# A nanobody against the helical face of a bacterial four helix bundle protein

An aspartate sits among leucines on one helix of the target, a bacterial four helix bundle protein, so a binder here meets a charge and a hydrophobic surface side by side. All structures and outcomes that follow come from computation, and no affinity has been measured.

Target sequence: MSATNGKPGELTAISKAKDLVNHTMWASNKVFPKSVRFTLSQRMETAALDVLECLIEANEIFPRSAAETAERLDLQKRALTKCKLLLNLLDIALERGYIDIRRCEDWTKKILDVKNLTASWRKKDAARFSPKG

Starting nanobody: EVQLVESGGGVVQPGGSLRLSCAASGFPFGHYQMSWVRQAPGKGPEWVSRITAITGTTYYADSVKGRFTISRDNSKNTLYLQMNSLRPEDTALYYCARWDYKKNRFESSSQGTLVTVSS

Computed backbone of the complex, before any changes:
């Protein structure tokens, strides 16, 4: 069952997560001061990679039990949590002046694209695979 | 041009409530940190509260913590301040301000809205 125009929603979310990782790796290295390389930059890069990893892992689980369904849904929730972390780290970066408004808008959009697609995917999975209906 | 227009002020008894609004136009509201600032008669400006641009994280001055709630509705380009348990010392001109990321300060060109808390 596809969440987008003939393309499965999980594949679209993973594709957007790869876009997010690429953008984050570029932006955090190019724009942030070297003084936060091993703090803010590393944390944002790790969070973006975690989003991608969680979504790939969730997609590899073909639920045949309530436990496998819960694991798949938990991975999706963990990805959503990491998206929230990224948004909060962007607040900090913007407040400190490490990025300008235009770059912040673009980065926020990439995070929200992943977050929204993942939330929709999780909602559909919960309805589709729920043992209680 | 950047415009900030406050409303919702008035006269209220101690212990009462008011909700202030700040209508924003002329800039991409959802990407700006916003604040409420107040100025009591004969005193300098006092920061009251702020709300961050991306996540909407809120911060409050100690004098209003637990009584005031800042919020925003980016779809309506509007900032709010819910003021509960009002005290006479809350009497002030209230205005909203936008963070200037280049100057590292909140700026406002608005008139504000007057809140008077009295018996």
């Amino acid at each position: 069952m596809s969440a987008t125009n003939g393309k499965p929603g999980e594949l679209t979310a993973i594709s957007k997560a790869k876009d997010l990782v690429n953008h984050t790796m570029w932006a955090s290295n190019k724009v942030f001061p070297k003084s936060v390389r091993f703090t803010l930059s590393q944390r944002m890069e790790t969070a973006a990679l975690d989003v991608l990893e969680c979504l790939i892992e969730a997609n590899e689980i073909f639920p045949r039990s309530a436990a496998e369904t819960a694991e798949r849904l938990d991975l999706q929730k963990r990805a959503l949590t990491k998206c929230k972390l990224l948004l909060n780290l962007l607040d900090i970066a913007l407040e400190r002046g490490y990025i300008d408004i235009r770059r912040c808008e673009d980065w926020t959009k990439k995070i929200l694209d992943v977050k929204n697609l993942t939330a929709s995917w999780r909602k559909k999975d919960a309805a589709r695979f729920s043992p209680k209906g | 041009e950047v415009q900030l227009v406050e409303s919702g002020g008035g006269v209220v008894q101690p212990g009462g409530s008011l909700r202030l609004s700040c209508a924003a136009s002329g800039f991409p509201f959802g990407h700006y940190q916003m604040s409420w600032v107040r100025q009591a008669p004969g005193k300098g400006p006092e920061w009251v509260s702020r709300i961050t641009a991306i996540t909407g994280t809120t911060y409050y001055a100690d004098s209003v913590k637990g009584r005031f709630t800042i919020s925003r509705d980016n779809s309506k380009n509007t900032l709010y301040l819910q003021m509960n348990s009002l005290r006479p010392e809350d009497t002030a001109l209230y205005y909203c301000a936008r963070w200037d990321y280049k100057k590292n300060r909140f700026e406002s060109s608005s008139q504000g809205t007057l809140v008077t808390v009295s018996s």

Numbering runs sequentially along each chain, without an antibody scheme. The aspartate is target D91. Mutations are always in the binder, and each trial is compared with the current lead, the best design so far.

## The hydrophobic patch and the loop over D91

The first trial is H31F, replacing a histidine that rests against target I101 and E105. It appears to improve predicted binding and becomes the current lead. The phenylalanine keeps both contacts and adds target C104, while binder I54 leaves target L90. A larger, less polar ring probably suits this patch.

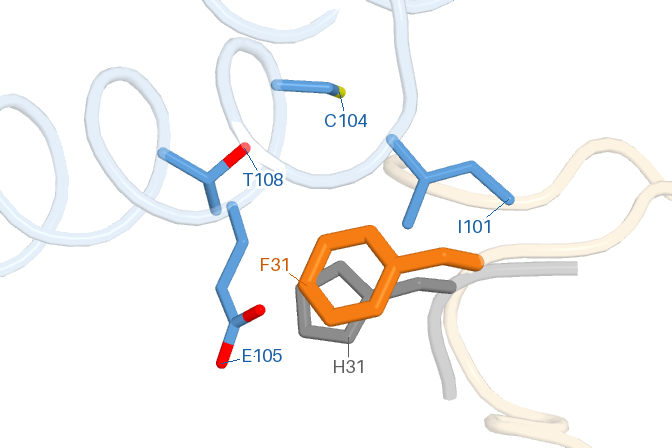
H31F beside target I101, C104, E105 and T108, with the old side chain gray, the new one orange and target residues blue. The close-ups each come from a single predicted structure, whose polar contacts are dashed; only those that persist from model to model count as bonds in the text.

Next is T55V/Y101R. Binder T55 touches target L87 and N88 and hydrogen-bonds to D91, while binder Y101 lies on target L94 and I101. With this pair, predicted binding appears enhanced, and both are carried forward.

Valine gives up the hydroxyl's bond to target D91 but keeps the backbone bond and the packing. Arginine bonds to the backbone of target L94 and reaches G97. Binder W99 gains a bond to the backbone of target E95, as binder R50 loses its salt bridge to that glutamate. Neither mutation can be credited alone.

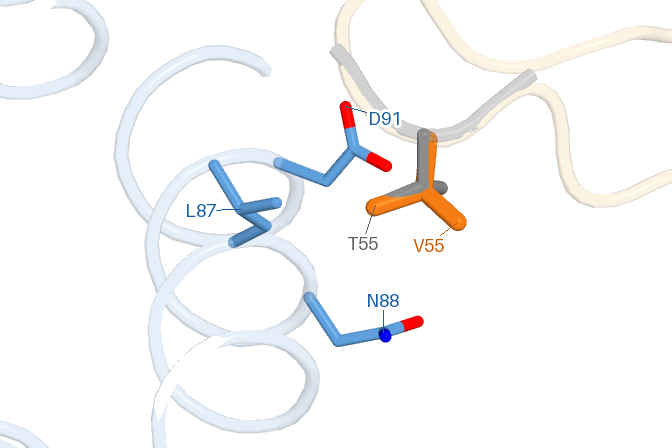
T55V with target L87, N88 and D91.

I54K replaces an isoleucine nestled among target L87, D91, L94 and C104. The mutation seems strongly unfavorable to modelled binding, and no reliable pose emerges. Burying a charge in this largely hydrophobic spot probably costs more than the nearby aspartate repays.

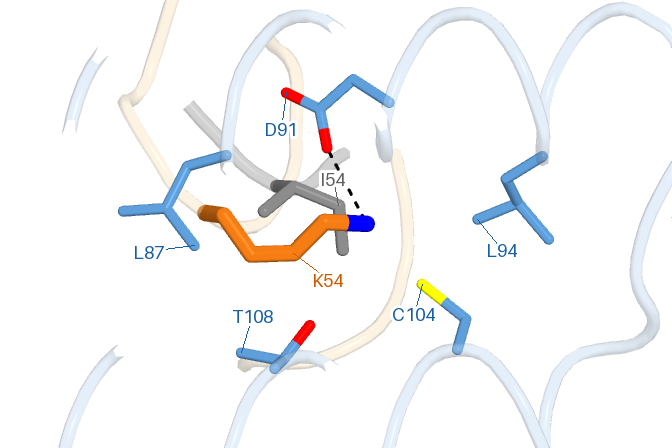
I54K among target L87, D91, L94 and C104.

R101L removes the arginine that contacts target L94 and G97. It appears to impair predicted binding severely. Leucine lies against target L94 and I101, the bonds from binder positions 101 and 99 to the target backbone disappear, and binder R50 regains its salt bridge. This helix end may prefer a polar neighbor.

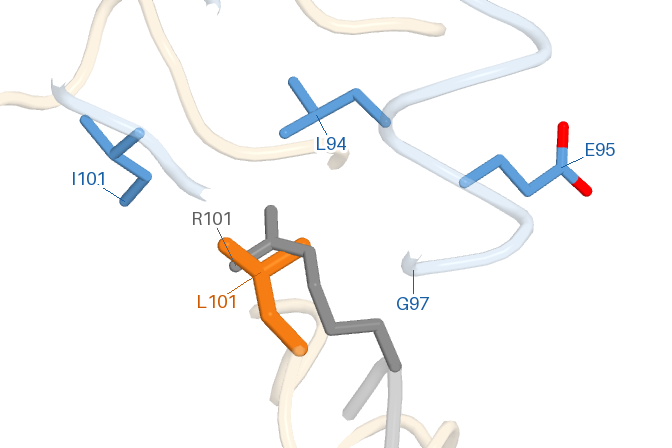
R101L near target L94, E95, G97 and I101.

A53H enlarges an alanine that only grazes target D91 and L94. With histidine there, computed binding appears greatly diminished. The binder cannot be placed with confidence, suggesting too little room for a ring.

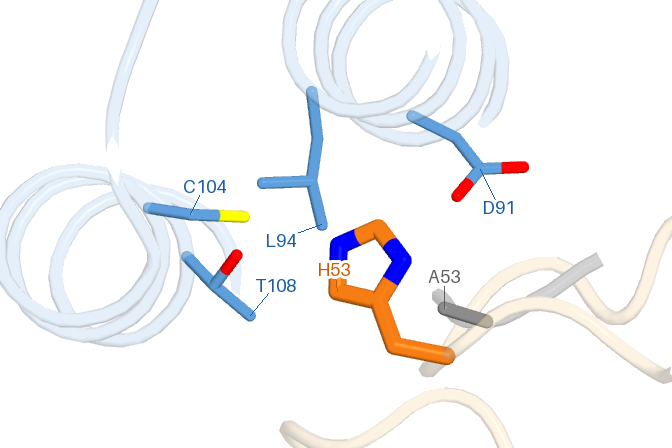
A53H with target D91, L94, C104 and T108.

## The flanks of the site

Q33D/T52G changes a glutamine that brushes target E95 and a threonine that hydrogen-bonds to target D91. The pair seems highly unfavorable to predicted binding and yields no dependable pose. Repulsion from the glutamate and loss of the hydroxyl are both plausible causes.

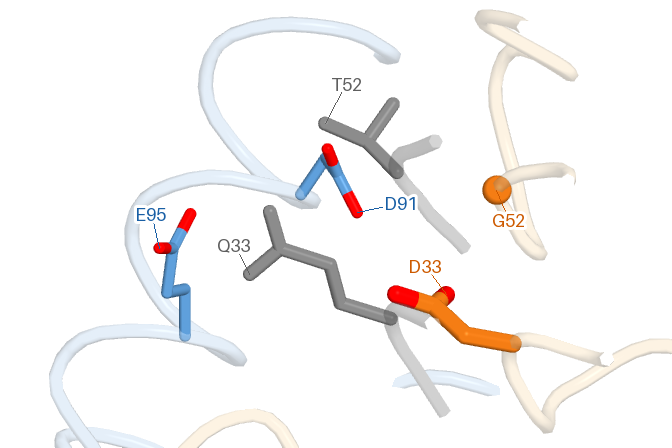
Q33D and T52G opposite target D91 and E95.

In T57N/R101L, the threonine being replaced scarcely meets target N88, and the arginine holds the backbone of target L94. Together the mutations appear to impair modelled binding. Asparagine hydrogen-bonds to target N88, and leucine again sits on target L94 and I101. The setback is smaller than with R101L alone, so the new bond may partly compensate.

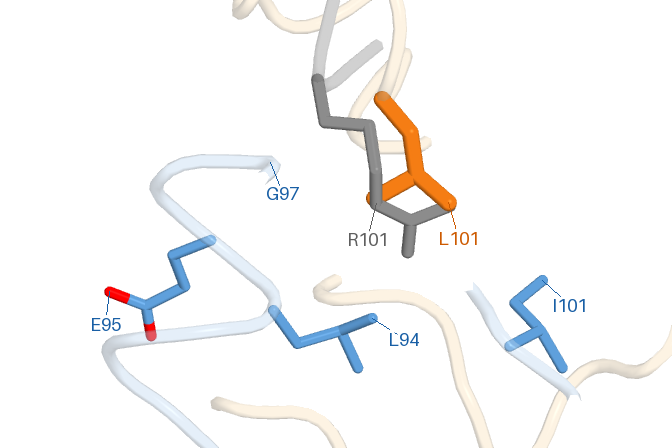
R101L alongside target L94, E95, G97 and I101.

F31H/Q33K alters the ring covering target L94, I101, C104 and E105, plus the glutamine near target E95. In their presence, predicted binding appears sharply diminished, with no trustworthy pose. Histidine was already the less favored ring, but lysine's share is unknown. Offering the glutamate a positive charge does not rescue the pair.

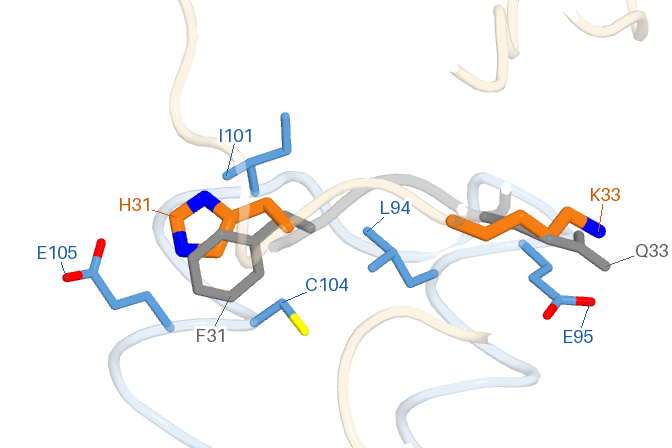
F31H and Q33K with target L94, E95, I101, C104 and E105.

Q33Y/R101Y replaces that same lightly engaged glutamine and the arginine at target L94 and G97. It seems very unfavorable to computed binding. Binder Y33 bonds to the backbone of target D91 and leans on E95, while binder Y101 touches target L94 and I101 without a hydrogen bond. Binder R50 recovers its salt bridge, and binder I54 shifts from target L94 to L90. The two rings may seat the nanobody less well.

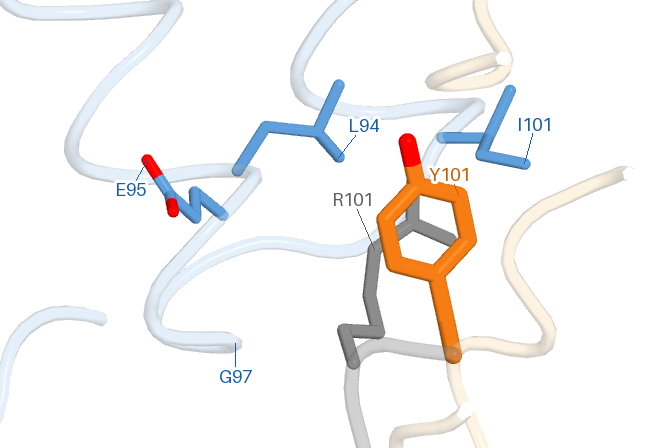
R101Y beside target L94, E95, G97 and I101.

F31Y adds a hydroxyl to the ring on target L94, I101, C104 and E105. It appears to have little effect on predicted binding, so phenylalanine stays. Tyrosine makes the same contacts, suggesting that the ring does the work.

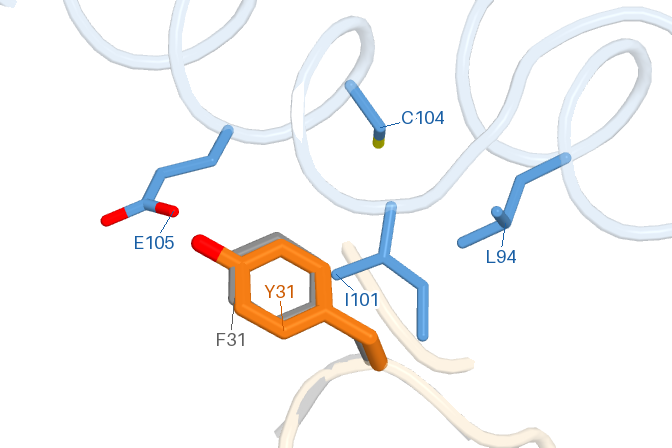
F31Y against target L94, I101, C104 and E105.

## Along the helix from E95 to D91

N104Q lengthens a binder asparagine that has no consistent target contact. With glutamine, modelled binding appears enhanced, and the mutation joins the current lead. The new residue hydrogen-bonds to the backbone of target E95, presumably because one extra methylene brings its amide within reach.

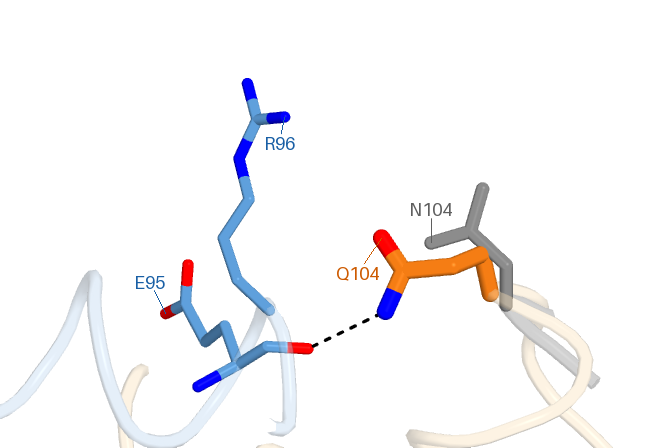
N104Q near target E95 and R96.

V55H replaces the valine lying against target L87, N88 and D91. It seems strongly unfavorable to predicted binding, and the pose becomes uncertain. Threonine and valine both fit here and share a compact, branched shape, so histidine is probably too bulky.

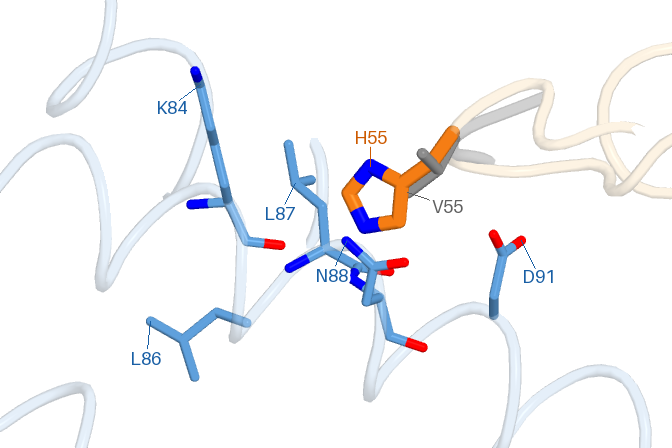
V55H laid onto the earlier design's pose, with target K84, L87, N88 and D91.

A53Y changes an alanine that now makes a backbone hydrogen bond with target D91. It appears to impair computed binding greatly, leaving no convincing pose. As with histidine, a ring here likely pushes the loop off the helix.

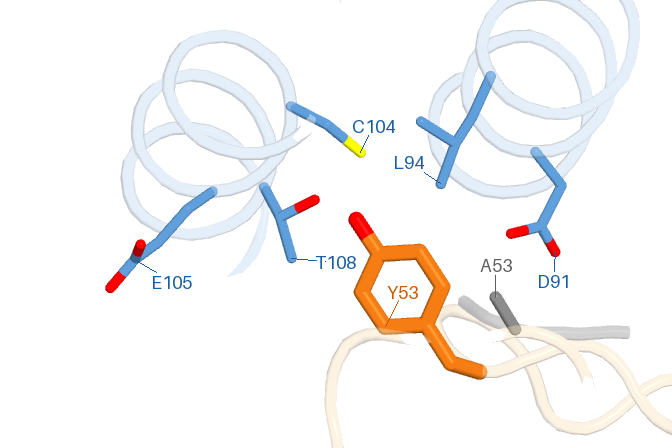
A53Y with target D91, L94, C104, E105 and T108.

## The helix end and the acidic side chains

Q33R/R101V replaces the glutamine now resting on target E95 and the arginine spanning target L94, G97 and I101. With both present, predicted binding appears much diminished. Binder R33 forms a salt bridge with target E95, but valine only skims target L94 through G97. Either crowding at position 33 or lost contact at the helix end could outweigh the new bridge.

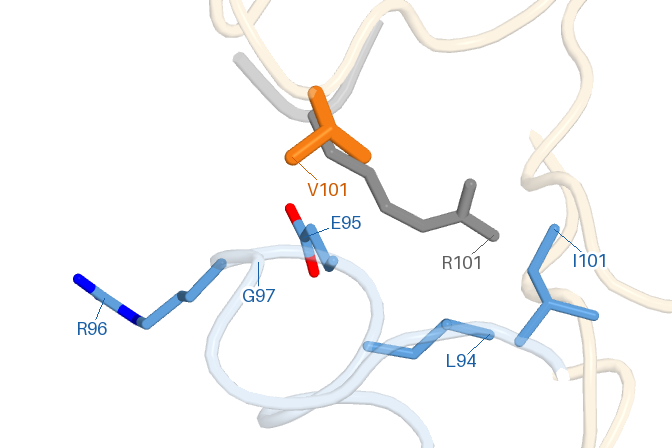
R101V near target L94, E95, R96, G97 and I101.

R101E reverses the charge of the residue bonded to the backbone of target L94. It seems inconsequential for modelled binding, and arginine is retained. Glutamate touches only target G97, so the contacts do not explain the tolerance. Neither the positive charge nor that bond looks essential in this lead, where a long polar side chain may suffice.

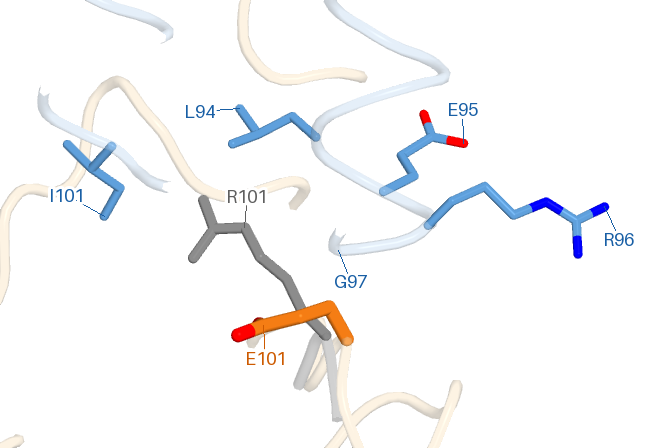
R101E beside target L94, E95, R96, G97 and I101.

Q33Y/W99Y changes two residues that press on target E95, the tryptophan also bonding to its backbone. The pair appears to impair predicted binding severely. Both tyrosines touch that glutamate, and binder Y33 bonds to the backbone of target D91. However, binder positions 99 and 104 lose their bonds to target E95, and binder R101 leaves target G97. A loosened hold on the helix end is a likely cause, though neither mutation is tested alone.

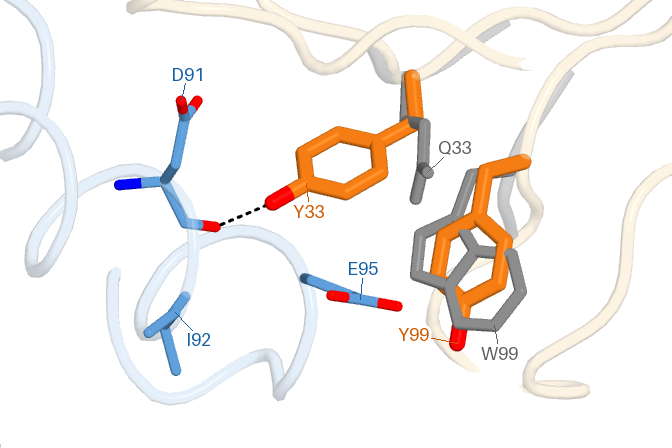
Q33Y and W99Y with target D91, I92 and E95.

T52S trims a methyl group from the threonine bonded to target D91. With serine, computed binding appears essentially unaffected, and threonine stays. The hydrogen bond persists, so the hydroxyl is probably what counts.

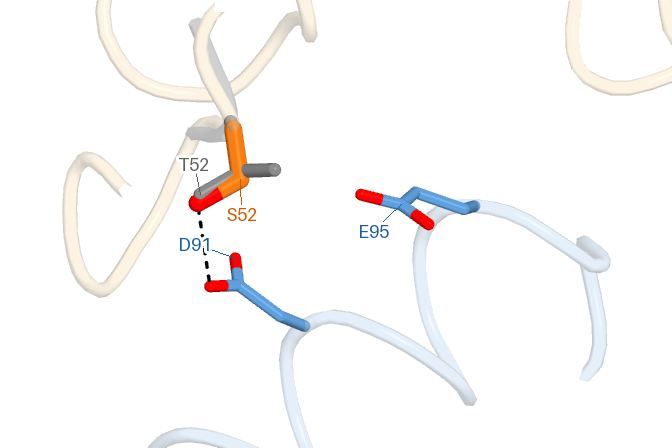
T52S opposite target D91 and E95.

## What this surface asks of a binder

The best design carries H31F/T55V/Y101R/N104Q. Its predicted binding is far better than the starting nanobody's, and its interface is modelled with confidence.

Final sequence: EVQLVESGGGVVQPGGSLRLSCAASGFPFGFYQMSWVRQAPGKGPEWVSRITAIVGTTYYADSVKGRFTISRDNSKNTLYLQMNSLRPEDTALYYCARWDRKKQRFESSSQGTLVTVSS

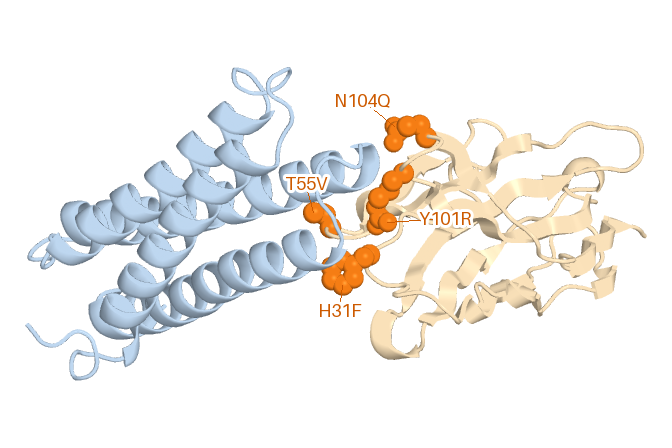
The final complex, with the target pale blue, the binder pale orange and side chains that differ from the start as orange spheres.

The predictions favor a compact binder loop around target D91, with a small hydroxyl-bearing residue at 52, alanine at 53, a hydrophobic isoleucine at 54 and a small branched residue such as valine at 55. Backbone groups supply much of the hydrogen bonding there. Over target I101 and C104, binder position 31 does best with phenylalanine or tyrosine.

At the helix end, the predictions favor binder W99 and Q104 reaching the backbone of target E95, with a long polar residue, arginine or glutamate, at 101. They disfavor rings at binder 53 or 55, lysine at 54 and leucine at 101. Glutamine is the cautious choice at 33, since every replacement fares far worse, although always in company with another mutation.